The target is a ClbS/DfsB family four-helix bundle protein from bacteria, and the site on it poses a mixed chemical problem. Greasy leucine, isoleucine and alanine side chains lie along its helices, but acidic and basic residues surround them, and a nearby loop adds a histidine, a leucine and an aspartate. A binder has to cover the greasy surface without burying charges that lack a partner. The binder here is a nanobody, a single antibody domain that makes contact mainly through three loops, CDR1 to CDR3. No laboratory measurement supports what follows: the structures are computed, and a structure prediction model's confidence in the interface decides how each mutation is called.

Target sequence: MTPKNKDELISEIKKHFTTLRKDLEIFPAQLANRKQLEGQIKDTKASVNNLISYLIGRGDLVLKWERNFETPEELQLPEIGFKWNELGNLAQKFYKDYDHLDFSTLKALLRENNISIIKMLENHTNKELYEKARYTKRTFGRLVQLNTSSPYKNIRSRIRKYLKNTDTKK
Starting binder sequence: QVQLQESGGGLVQAGGSLRLSCAASGTIEDFASLGWYRQAPGKEREFVATIIRSGITAYADSVKGRFTISRDNAKNTVYLQMNSLKPEDTAVYYCAVKEYYLSGSFYWGQGTQVTVSS

A model of the two together, with the target as the first chain:
């Protein structure tokens, strides 16, 4: 469902993070760094570790944008050096930022990233999140949802499909 | 702004030990990760070790079993215990921290030289 207020947003983020975390806990660690899933750039491959890094990076963007909540004109969106039509390149940056971390460490960092996002949202009013556009033509609440619960759900679906396709290699 | 100051580098014979320290001006519990990187002459900077806020650690394969990262939150300090040192460990060692609130941003210290002689 698409959240329409602060309480629904927090609930949606928690719900989809919980289901993702459960799937990651049972995911075979020896498969986590194999580049066998579709990447963000055509004809590239990504690993589950890359996808976790991507989720951390998107959450980092949300936290960075929030630091400039009162000075939104000082931000370059989506990130310094990247335009909205360069999101595949931004994903590659996130993969690189975290490519030295193993599966266990990435899972822990993603959980800490999620906790930080929830804490940030709890410190904002519903008005600040949903009653006017901020940074873009979207509300900040919508931007958070697009960079947290939506990608959590999408990545979970891709991980489940990957395991199904690798089938009997237990 | 966070400031990082490394210490504990020096000259040591192969097989010896050194302990690096990195003092931070902020509260280290507020960072997503704390880490050590190194750069040998003519080479790219490479990852050595990290400790994340939850206390979980990770190491480069080349140092596993020989190096140990730790932290002392009361002193706002991160340590790298380096045992069984090899000439290949010769490099400038950098402390780095990453905040949750800044995507893609690392804060770096100035570095400390470690030289391992045979």
């Amino acid at each position: 469902m698409t959240p329409k207020n602060k309480d629904e947003l927090i609930s949606e983020i928690k719900k989809h993070f919980t289901t993702l975390r459960k799937d990651l806990e049972i995911f075979p660690a020896q498969l986590a760094n194999r580049k066998q899933l579709e990447g963000q750039i055509k004809d590239t491959k990504a690993s589950v570790n890359n996808l976790i890094s991507y989720l951390i990076g998107r959450g980092d963007l949300v936290l960075k944008w929030e630091r400039n909540f009162e000075t939104p004109e000082e931000l370059q969106l989506p990130e310094i050096g990247f335009k909205w039509n360069e999101l595949g390149n931004l994903a590659q940056k996130f993969y690189k930022d975290y490519d030295h971390l193993d599966f266990s460490t990435l899972k822990a960092l993603l959980r800490e990233n999620n906790i930080s996002i929830i804490k940030m949202l709890e410190n904002h009013t519903n008005k600040e999140l949903y009653e006017k556009a901020r940074y873009t033509k979207r509300t900040f609440g919508r931007l958070v949802q697009l960079n947290t619960s939506s990608p959590y759900k999408n990545i979970r679906s891709r991980i489940r499909k990957y395991l199904k396709n690798t089938d009997t290699k237990k | 702004q966070v400031q990082l100051q490394e210490s504990g580098g020096g000259l040591v014979q192969a097989g010896g030990s050194l302990r690096l320290s990195c003092a931070a001006s902020g509260t280290i519990e507020d960072f997503a990760s704390l880490g050590w990187y190194r750069q040998a002459p003519g080479k790219e900077r490479e990852f050595v070790a990290t400790i994340i806020r939850s206390g979980i650690t990770a190491y480069a394969d080349s140092v596993k079993g020989r190096f140990t990262i730790s932290r002392d939150n009361a002193k706002n300090t991160v340590y790298l215990q380096m045992n069984s040192l090899k000439p290949e460990d010769t490099a400038v060692y950098y402390c780095a921290v990453k905040e949750y609130y800044l995507s893609g941003s690392f804060y770096w210290g100035q570095g400390t030289q470690v030289t391992v002689s045979s």

Residues are numbered sequentially along each chain, not by an antibody scheme. In the starting model, binder I52 in CDR2 rests against target T105, A108 and L109, while binder R53 forms a salt bridge with target E112. In CDR3, binder Y100 and Y101 both cover target L63. Each variant below is compared with the baseline, the best design so far.

## Trial 1: T57->I

With T57->I in place, the binder is predicted to bind the target better, and the variant becomes the baseline. T57, in CDR2, only grazes target T105, and I57 has no steady target contact at all. The pose shifts, however: binder Y101 now sits against target D60 and K64, and binder L102 reaches L109, while the backbone hydrogen bond from S54 to E112 is lost. The benefit therefore seems indirect, and the contacts do not fully explain it.

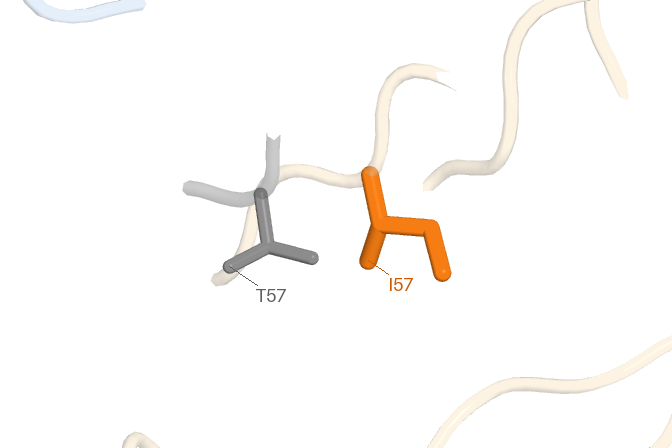
Close-up of T57->I, with the old side chain in gray and the new one in orange; target residues would be blue, but none is close enough to be drawn. Here and below, any dashes link polar atoms that lie close in one sampled model; the discussion ignores those that don't recur across predictions.

## Trial 2: E29->Q/K98->Y

If the binder undergoes E29->Q/K98->Y, its complex with the target is expected to form far less readily, so the baseline stands. In the baseline, E29 in CDR1 forms a salt bridge with target R67, and K98 in CDR3 lightly touches target D97. The variant's own pose is too uncertain to read. Both mutations remove a charge that faces an opposite charge on the target, which may account for the loss, but the pair cannot be separated.

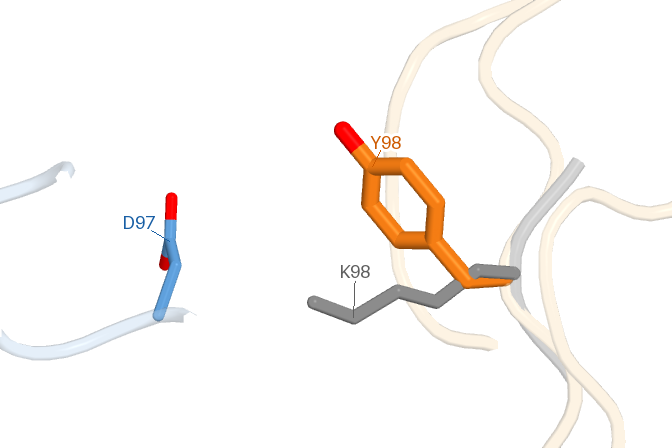
Close-up of K98->Y, with the variant laid onto the earlier design's pose, near target D97.

## Trial 3: A58->G

The A58->G variant shows reduced predicted binding to the target, and the baseline is kept. A58, at the end of CDR2, makes only slight contact with target L101. The model does not place the variant reliably, so no replacement contact can be named. Glycine removes the methyl group and makes the backbone more flexible, which may loosen this end of the loop.

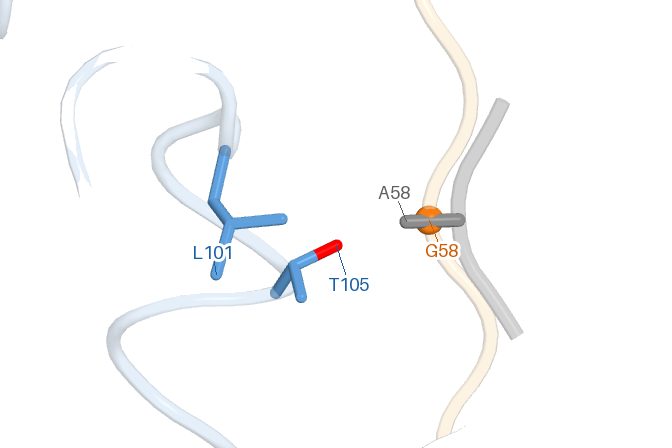
Close-up of A58->G, with target L101 and T105.

## Trial 4: I56->V

Here I56->V lowers predicted binding sharply, and the baseline does not change. I56, in CDR2, lies against target A108 and L109, a greasy stretch of helix. Valine is also greasy but one carbon shorter, so it may fill this contact less well in the present baseline. That remains an inference, because the variant has no dependable pose.

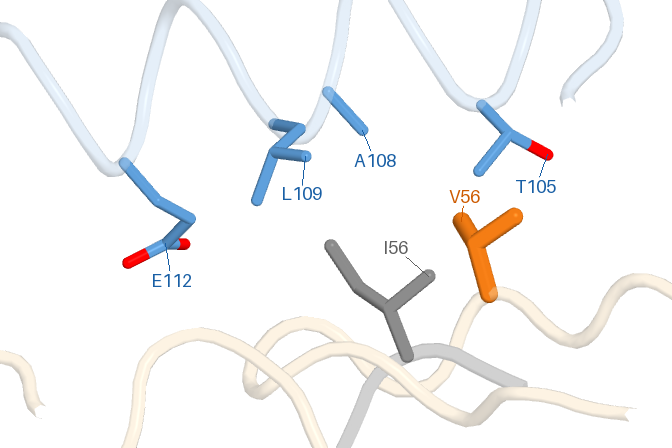
Close-up of I56->V, with target T105, A108, L109 and E112.

## Trial 5: Y101->F/S103->T

The complex between the target and the Y101->F/S103->T variant is predicted to be about as tight as the baseline's, and the baseline is retained. Both positions are in CDR3. F101 keeps Y101's packing against target L63, K64 and R67 but loses D60. S103 contacts D60 and F94, hydrogen-bonds to D60 through its side chain, and uses its backbone to bond D60, K93 and Y98. T103 still covers D60 and F94, adds Y98, and keeps only the backbone bond to K93, while its side chain now bonds K64. Both replacements are close in size to the originals, which fits the small net effect.

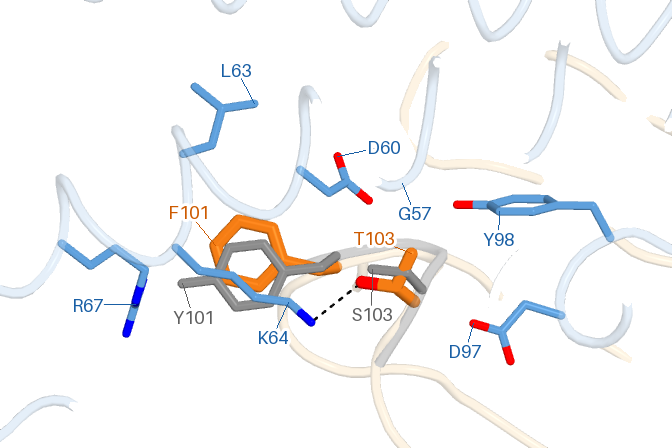
Close-up of Y101->F/S103->T, with target G57, D60, L63, K64, R67, D97 and Y98.

## Trial 6: S103->K

With S103->K in place, the binder is predicted to bind the target worse, and the baseline holds. The small S103 is closely engaged, with hydrogen bonds to target D60, K93 and Y98 and packing against D60 and F94. No reliable pose shows where K103 goes. Lysine is much longer than serine, so crowding at this close contact is a plausible cause.

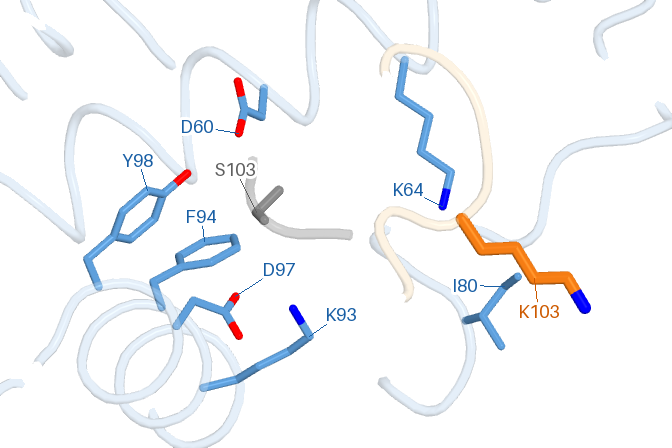
Close-up of S103->K, with the variant laid onto the earlier design's pose, near target D60, K64, I80, K93, F94, D97 and Y98.

## Trial 7: I56->L/Y101->W

If the binder undergoes I56->L/Y101->W, its complex with the target is expected to form less readily, and the baseline remains. I56 covers target A108 and L109, and Y101 lies against D60, L63, K64 and R67. Both replacements are still largely greasy, so lost hydrophobic character is not an obvious cause. A poorer fit is possible, since leucine branches differently and tryptophan is bulkier, but the uncertain pose cannot confirm this or separate the two mutations.

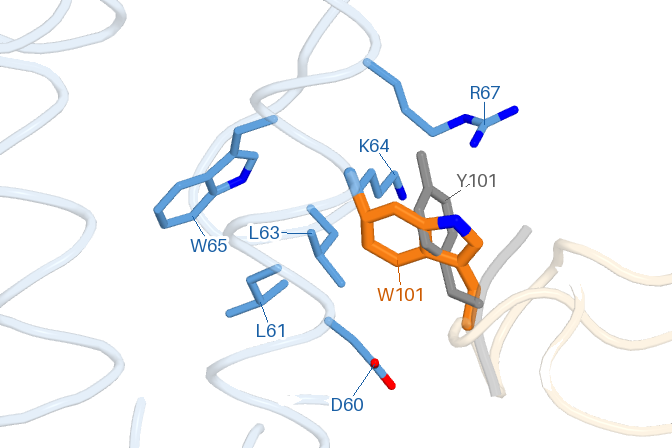
Close-up of Y101->W, with target D60, L61, L63, K64, W65 and R67.

## Trial 8: S33->E/I52->F

The S33->E/I52->F variant shows improved predicted binding to the target and becomes the new baseline. S33, in CDR1, has no steady target contact, and E33 only brushes target H100. In CDR2, I52 contacts L109, whereas F52 covers both L101 and L109. Binder K64, in the framework, also gains a salt bridge with target D102. In exchange, binder Y100 loses R67, Y101 loses D60 and L102 loses L109. The larger aromatic ring probably covers more of the greasy surface, although the effect of S33->E is not isolated.

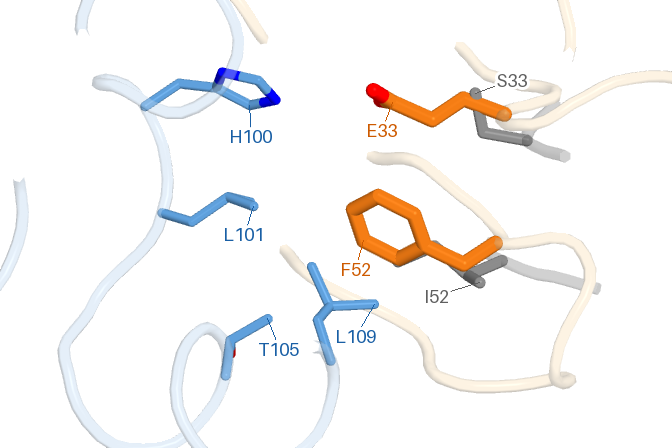
Close-up of S33->E/I52->F, with target H100, L101, T105 and L109.

## Trial 9: S54->K/Y101->D

Here S54->K/Y101->D lowers predicted binding sharply, and the baseline is unchanged. In CDR2, K54 keeps S54's contact with target E112. In CDR3, Y101 covers L63, K64 and R67, but D101 only skims K64 and R67. Two contacts appear elsewhere: a salt bridge from binder R53 to target D60, and packing of binder I56 against E112. They do not offset the loss. Aspartate is too small and too polar to replace the ring over L63, which may explain much of the drop, though S54->K could contribute.

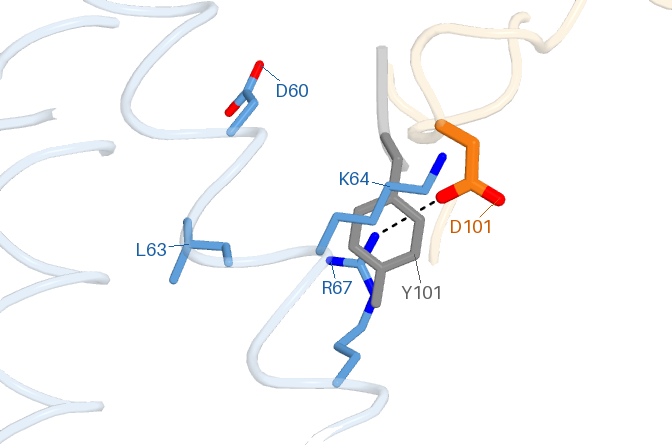
Close-up of Y101->D, with target D60, L63, K64 and R67.

## Trial 10: A58->V

The complex between the target and the A58->V variant is predicted to be less tight than the baseline's, so the baseline stays. A58 makes light contact with target L101 and T105, and V58 rests more firmly on L101. Binder Y100 also gains R67, and L102 gains packing against target I56 and a backbone hydrogen bond to D60. The salt bridge between binder K64 and target D102 disappears. Valine's extra bulk may disturb the neighboring contacts, with that lost charge pair as part of the cost.

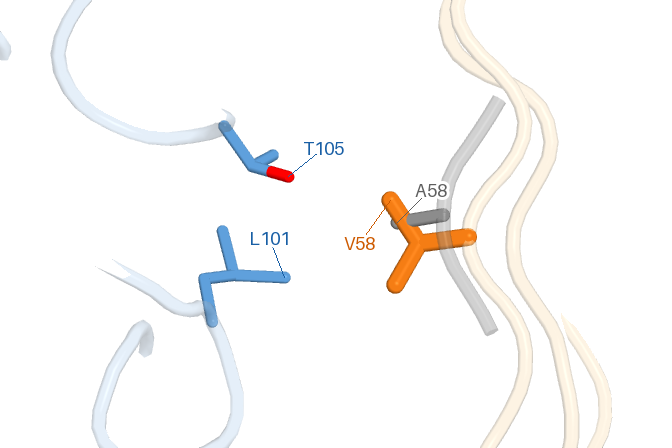
Close-up of A58->V, with target L101 and T105.

## Trial 11: I56->K

With I56->K in place, the binder is predicted to bind the target far worse, and the baseline is kept. I56 again lies against target A108 and L109. The variant's pose is not trustworthy, so the position of K56 is unknown. A charged lysine is poorly suited to a greasy contact because burying it means stripping away water, a likely reason for the loss.

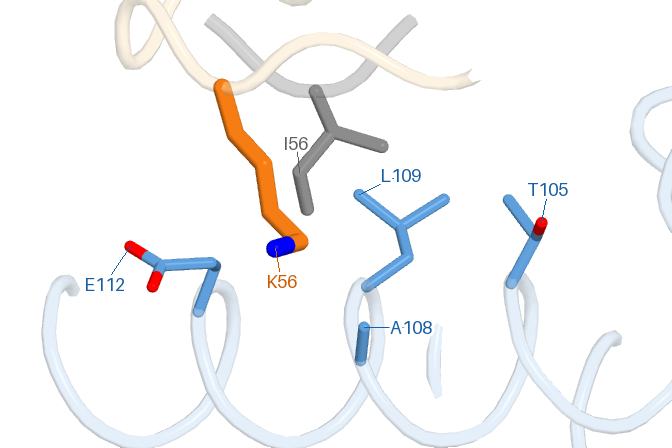
Close-up of I56->K, with target T105, A108, L109 and E112.

## Trial 12: R53->W

If the binder undergoes R53->W, its complex with the target is expected to form less readily, and the baseline stands. In this baseline, R53 in CDR2 has no steady contact with the target, and neither does W53. The modelled contacts therefore give no explanation for the result.

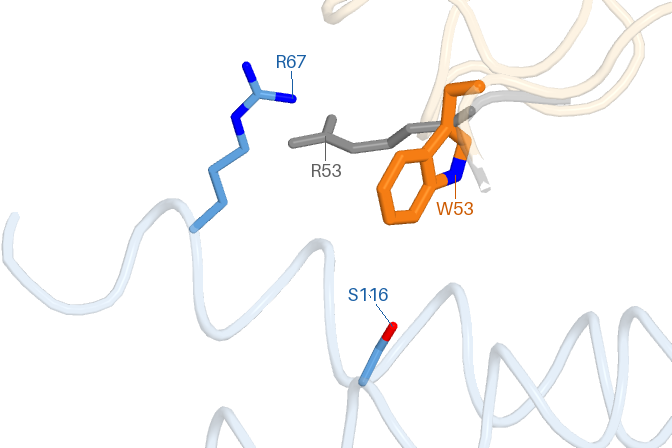
Close-up of R53->W, with target R67 and S116.

## Trial 13: D30->P

The D30->P variant shows reduced predicted binding to the target, and the baseline remains. D30, in CDR1, forms a salt bridge with target R67, while P30 has no steady contact. Binder F31 gains packing against S116, and E33 gains both a hydrogen bond and packing with H100, but S54 loses E112. Proline carries no charge to pair with R67, and the new contacts apparently do not make up for that.

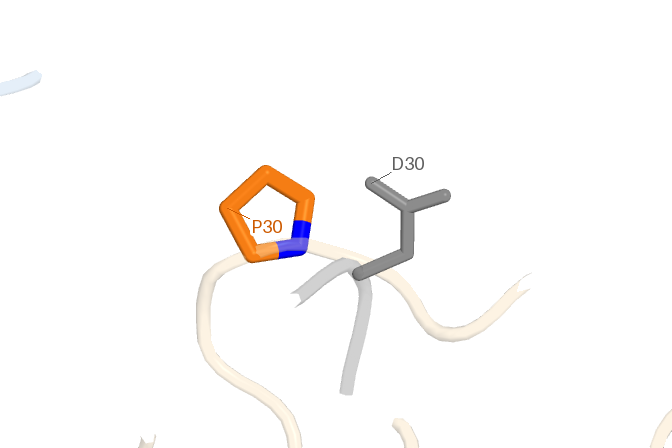
Close-up of D30->P, with the old binder laid onto the new pose; no target residue is close enough to be drawn.

## Trial 14: A32->Y/I56->V

Here A32->Y/I56->V raises predicted binding, and the variant becomes the baseline. A32, in CDR1, has no steady target contact, whereas Y32 hydrogen-bonds to target Y98. In CDR2, V56 keeps I56's contact with A108 but loses L109. In CDR3, binder Y100 gains R67, Y101 gains D60 and L102 gains L61. I56->V alone is predicted to be harmful in an earlier baseline, so the new tyrosine contact may be what helps. The baselines differ, however, and A32->Y is not tested alone.

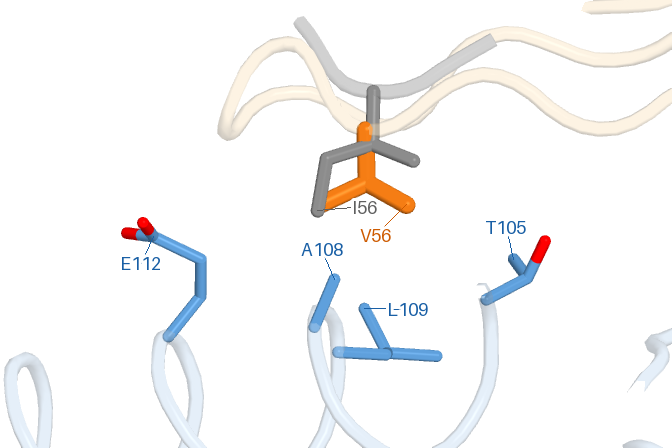
Close-up of I56->V, with target T105, A108, L109 and E112.

## Trial 15: V56->N/L102->N

The complex between the target and the V56->N/L102->N variant is predicted to be far less tight than the baseline's, which is retained. V56 contacts target A108, and L102 in CDR3 is heavily engaged with D60, L61, K64, E79 and F94. The variant has no reliable pose. Asparagine puts a polar amide where each greasy side chain was, a poor match for A108, L61 and F94, but the share of each mutation is unknown.

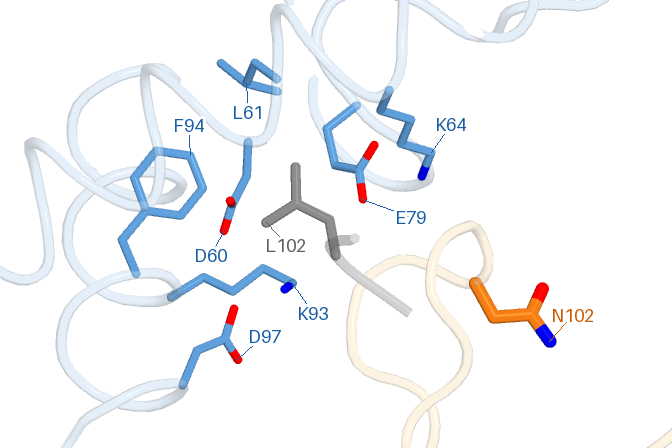
Close-up of L102->N, with the variant laid onto the earlier design's pose, near target D60, L61, K64, E79, K93, F94 and D97.

## Trial 16: Y101->Q

With Y101->Q in place, the binder is predicted to bind the target better, and the variant becomes the baseline. Y101 and Q101 both rest against target D60 and L63, so the listed contacts do not explain the gain. Glutamine is uncharged and flexible, and it may simply suit this mixed polar and greasy spot, but that is a tentative reading.

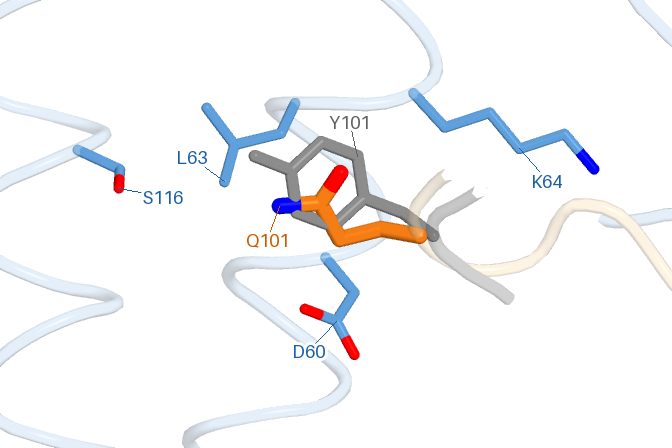
Close-up of Y101->Q, with target D60, L63, K64 and S116.

## Trial 17: Y100->L

If the binder undergoes Y100->L, its complex with the target is expected to form less readily, and the baseline holds. Y100, in CDR3, lies against target K64 and R67, while L100 only grazes R67. Binder Y32 gains packing against Y98 and E33 gains a hydrogen bond to H100, but F52 loses Y98. An aromatic ring can interact favorably with positively charged side chains in a way leucine cannot, which may explain the loss.

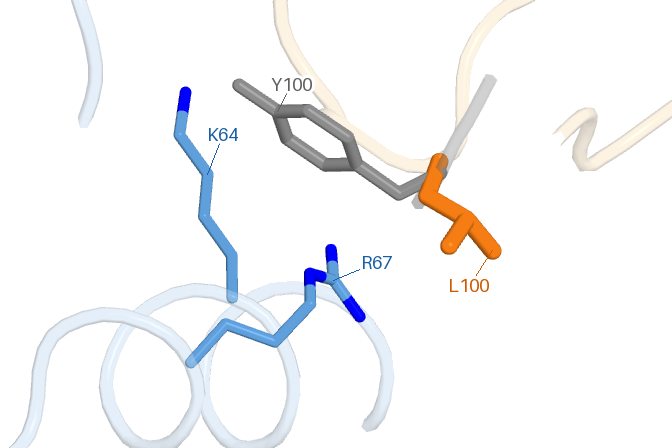
Close-up of Y100->L, with target K64 and R67.

## Trial 18: Y32->H

The Y32->H variant shows strongly reduced predicted binding to the target, and the baseline does not change. H32 keeps Y32's hydrogen bond to target Y98 and even packs against it, so the direct contact does not explain the drop. Binder V56 gains L109, and K98 gains a salt bridge with D97. Against this, binder Q101 loses D60 and L63, L102 loses K64, and binder R53 comes close to the like-charged R67. The weakened CDR3 contacts may account for the result.

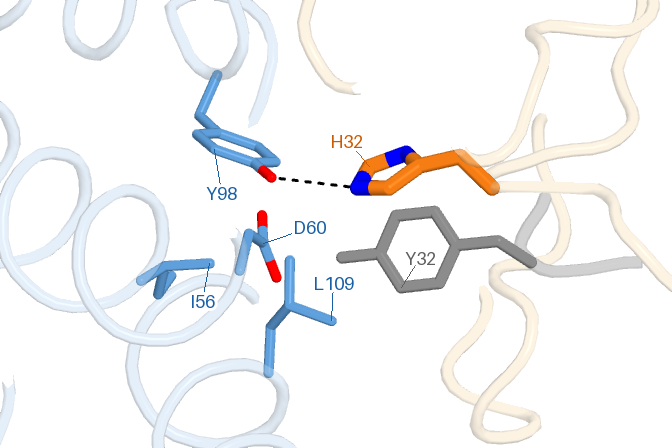
Close-up of Y32->H, with target I56, D60, Y98 and L109.

## The final design

The best design overall is the Y101->Q variant from Trial 16. It carries T57->I/S33->E/I52->F/A32->Y/I56->V/Y101->Q relative to the start, and it is predicted to bind far better than the starting design.

Final binder sequence: QVQLQESGGGLVQAGGSLRLSCAASGTIEDFYELGWYRQAPGKEREFVATIFRSGVIAYADSVKGRFTISRDNAKNTVYLQMNSLKPEDTAVYYCAVKEYQLSGSFYWGQGTQVTVSS

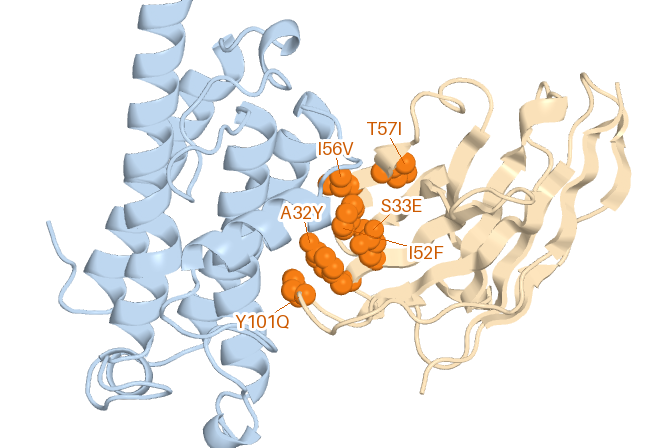
The whole final complex, with the target in pale blue, the binder in pale orange, and the side chains that differ from the start shown as orange spheres.

## What this target wants from a binder

The predictions favor a greasy CDR2 set against the helix and loop. F52 covers target Y98, L101 and L109, and a phenylalanine there looks useful, though it was tested only alongside S33->E. Position 56 appears to need a greasy side chain facing A108: lysine is predicted to be far worse, as is asparagine when paired with a second mutation. The choice between isoleucine and valine appears to depend on the rest of the binder. Position 58 favors alanine, since both glycine and valine are predicted to be worse.

In CDR3, Y100 suits the positive pair K64 and R67 better than leucine does. L102 touches several target residues, L61 and F94 among them, and a polar replacement looks risky, although asparagine was tried there only with a second mutation. Position 101 accepts glutamine against D60 and L63, while aspartate appears unsuitable, again judged from a pair. Position 103 favors a small side chain over lysine.

In CDR1, Y32 beside target Y98 is preferred to histidine, and an acidic residue at position 30 can pair with R67. In the framework, binder K64 pairs with D102. Overall, the predictions favor greasy side chains over the helix, opposite charges at its edges, and no bulky or charged additions where the fit is already close.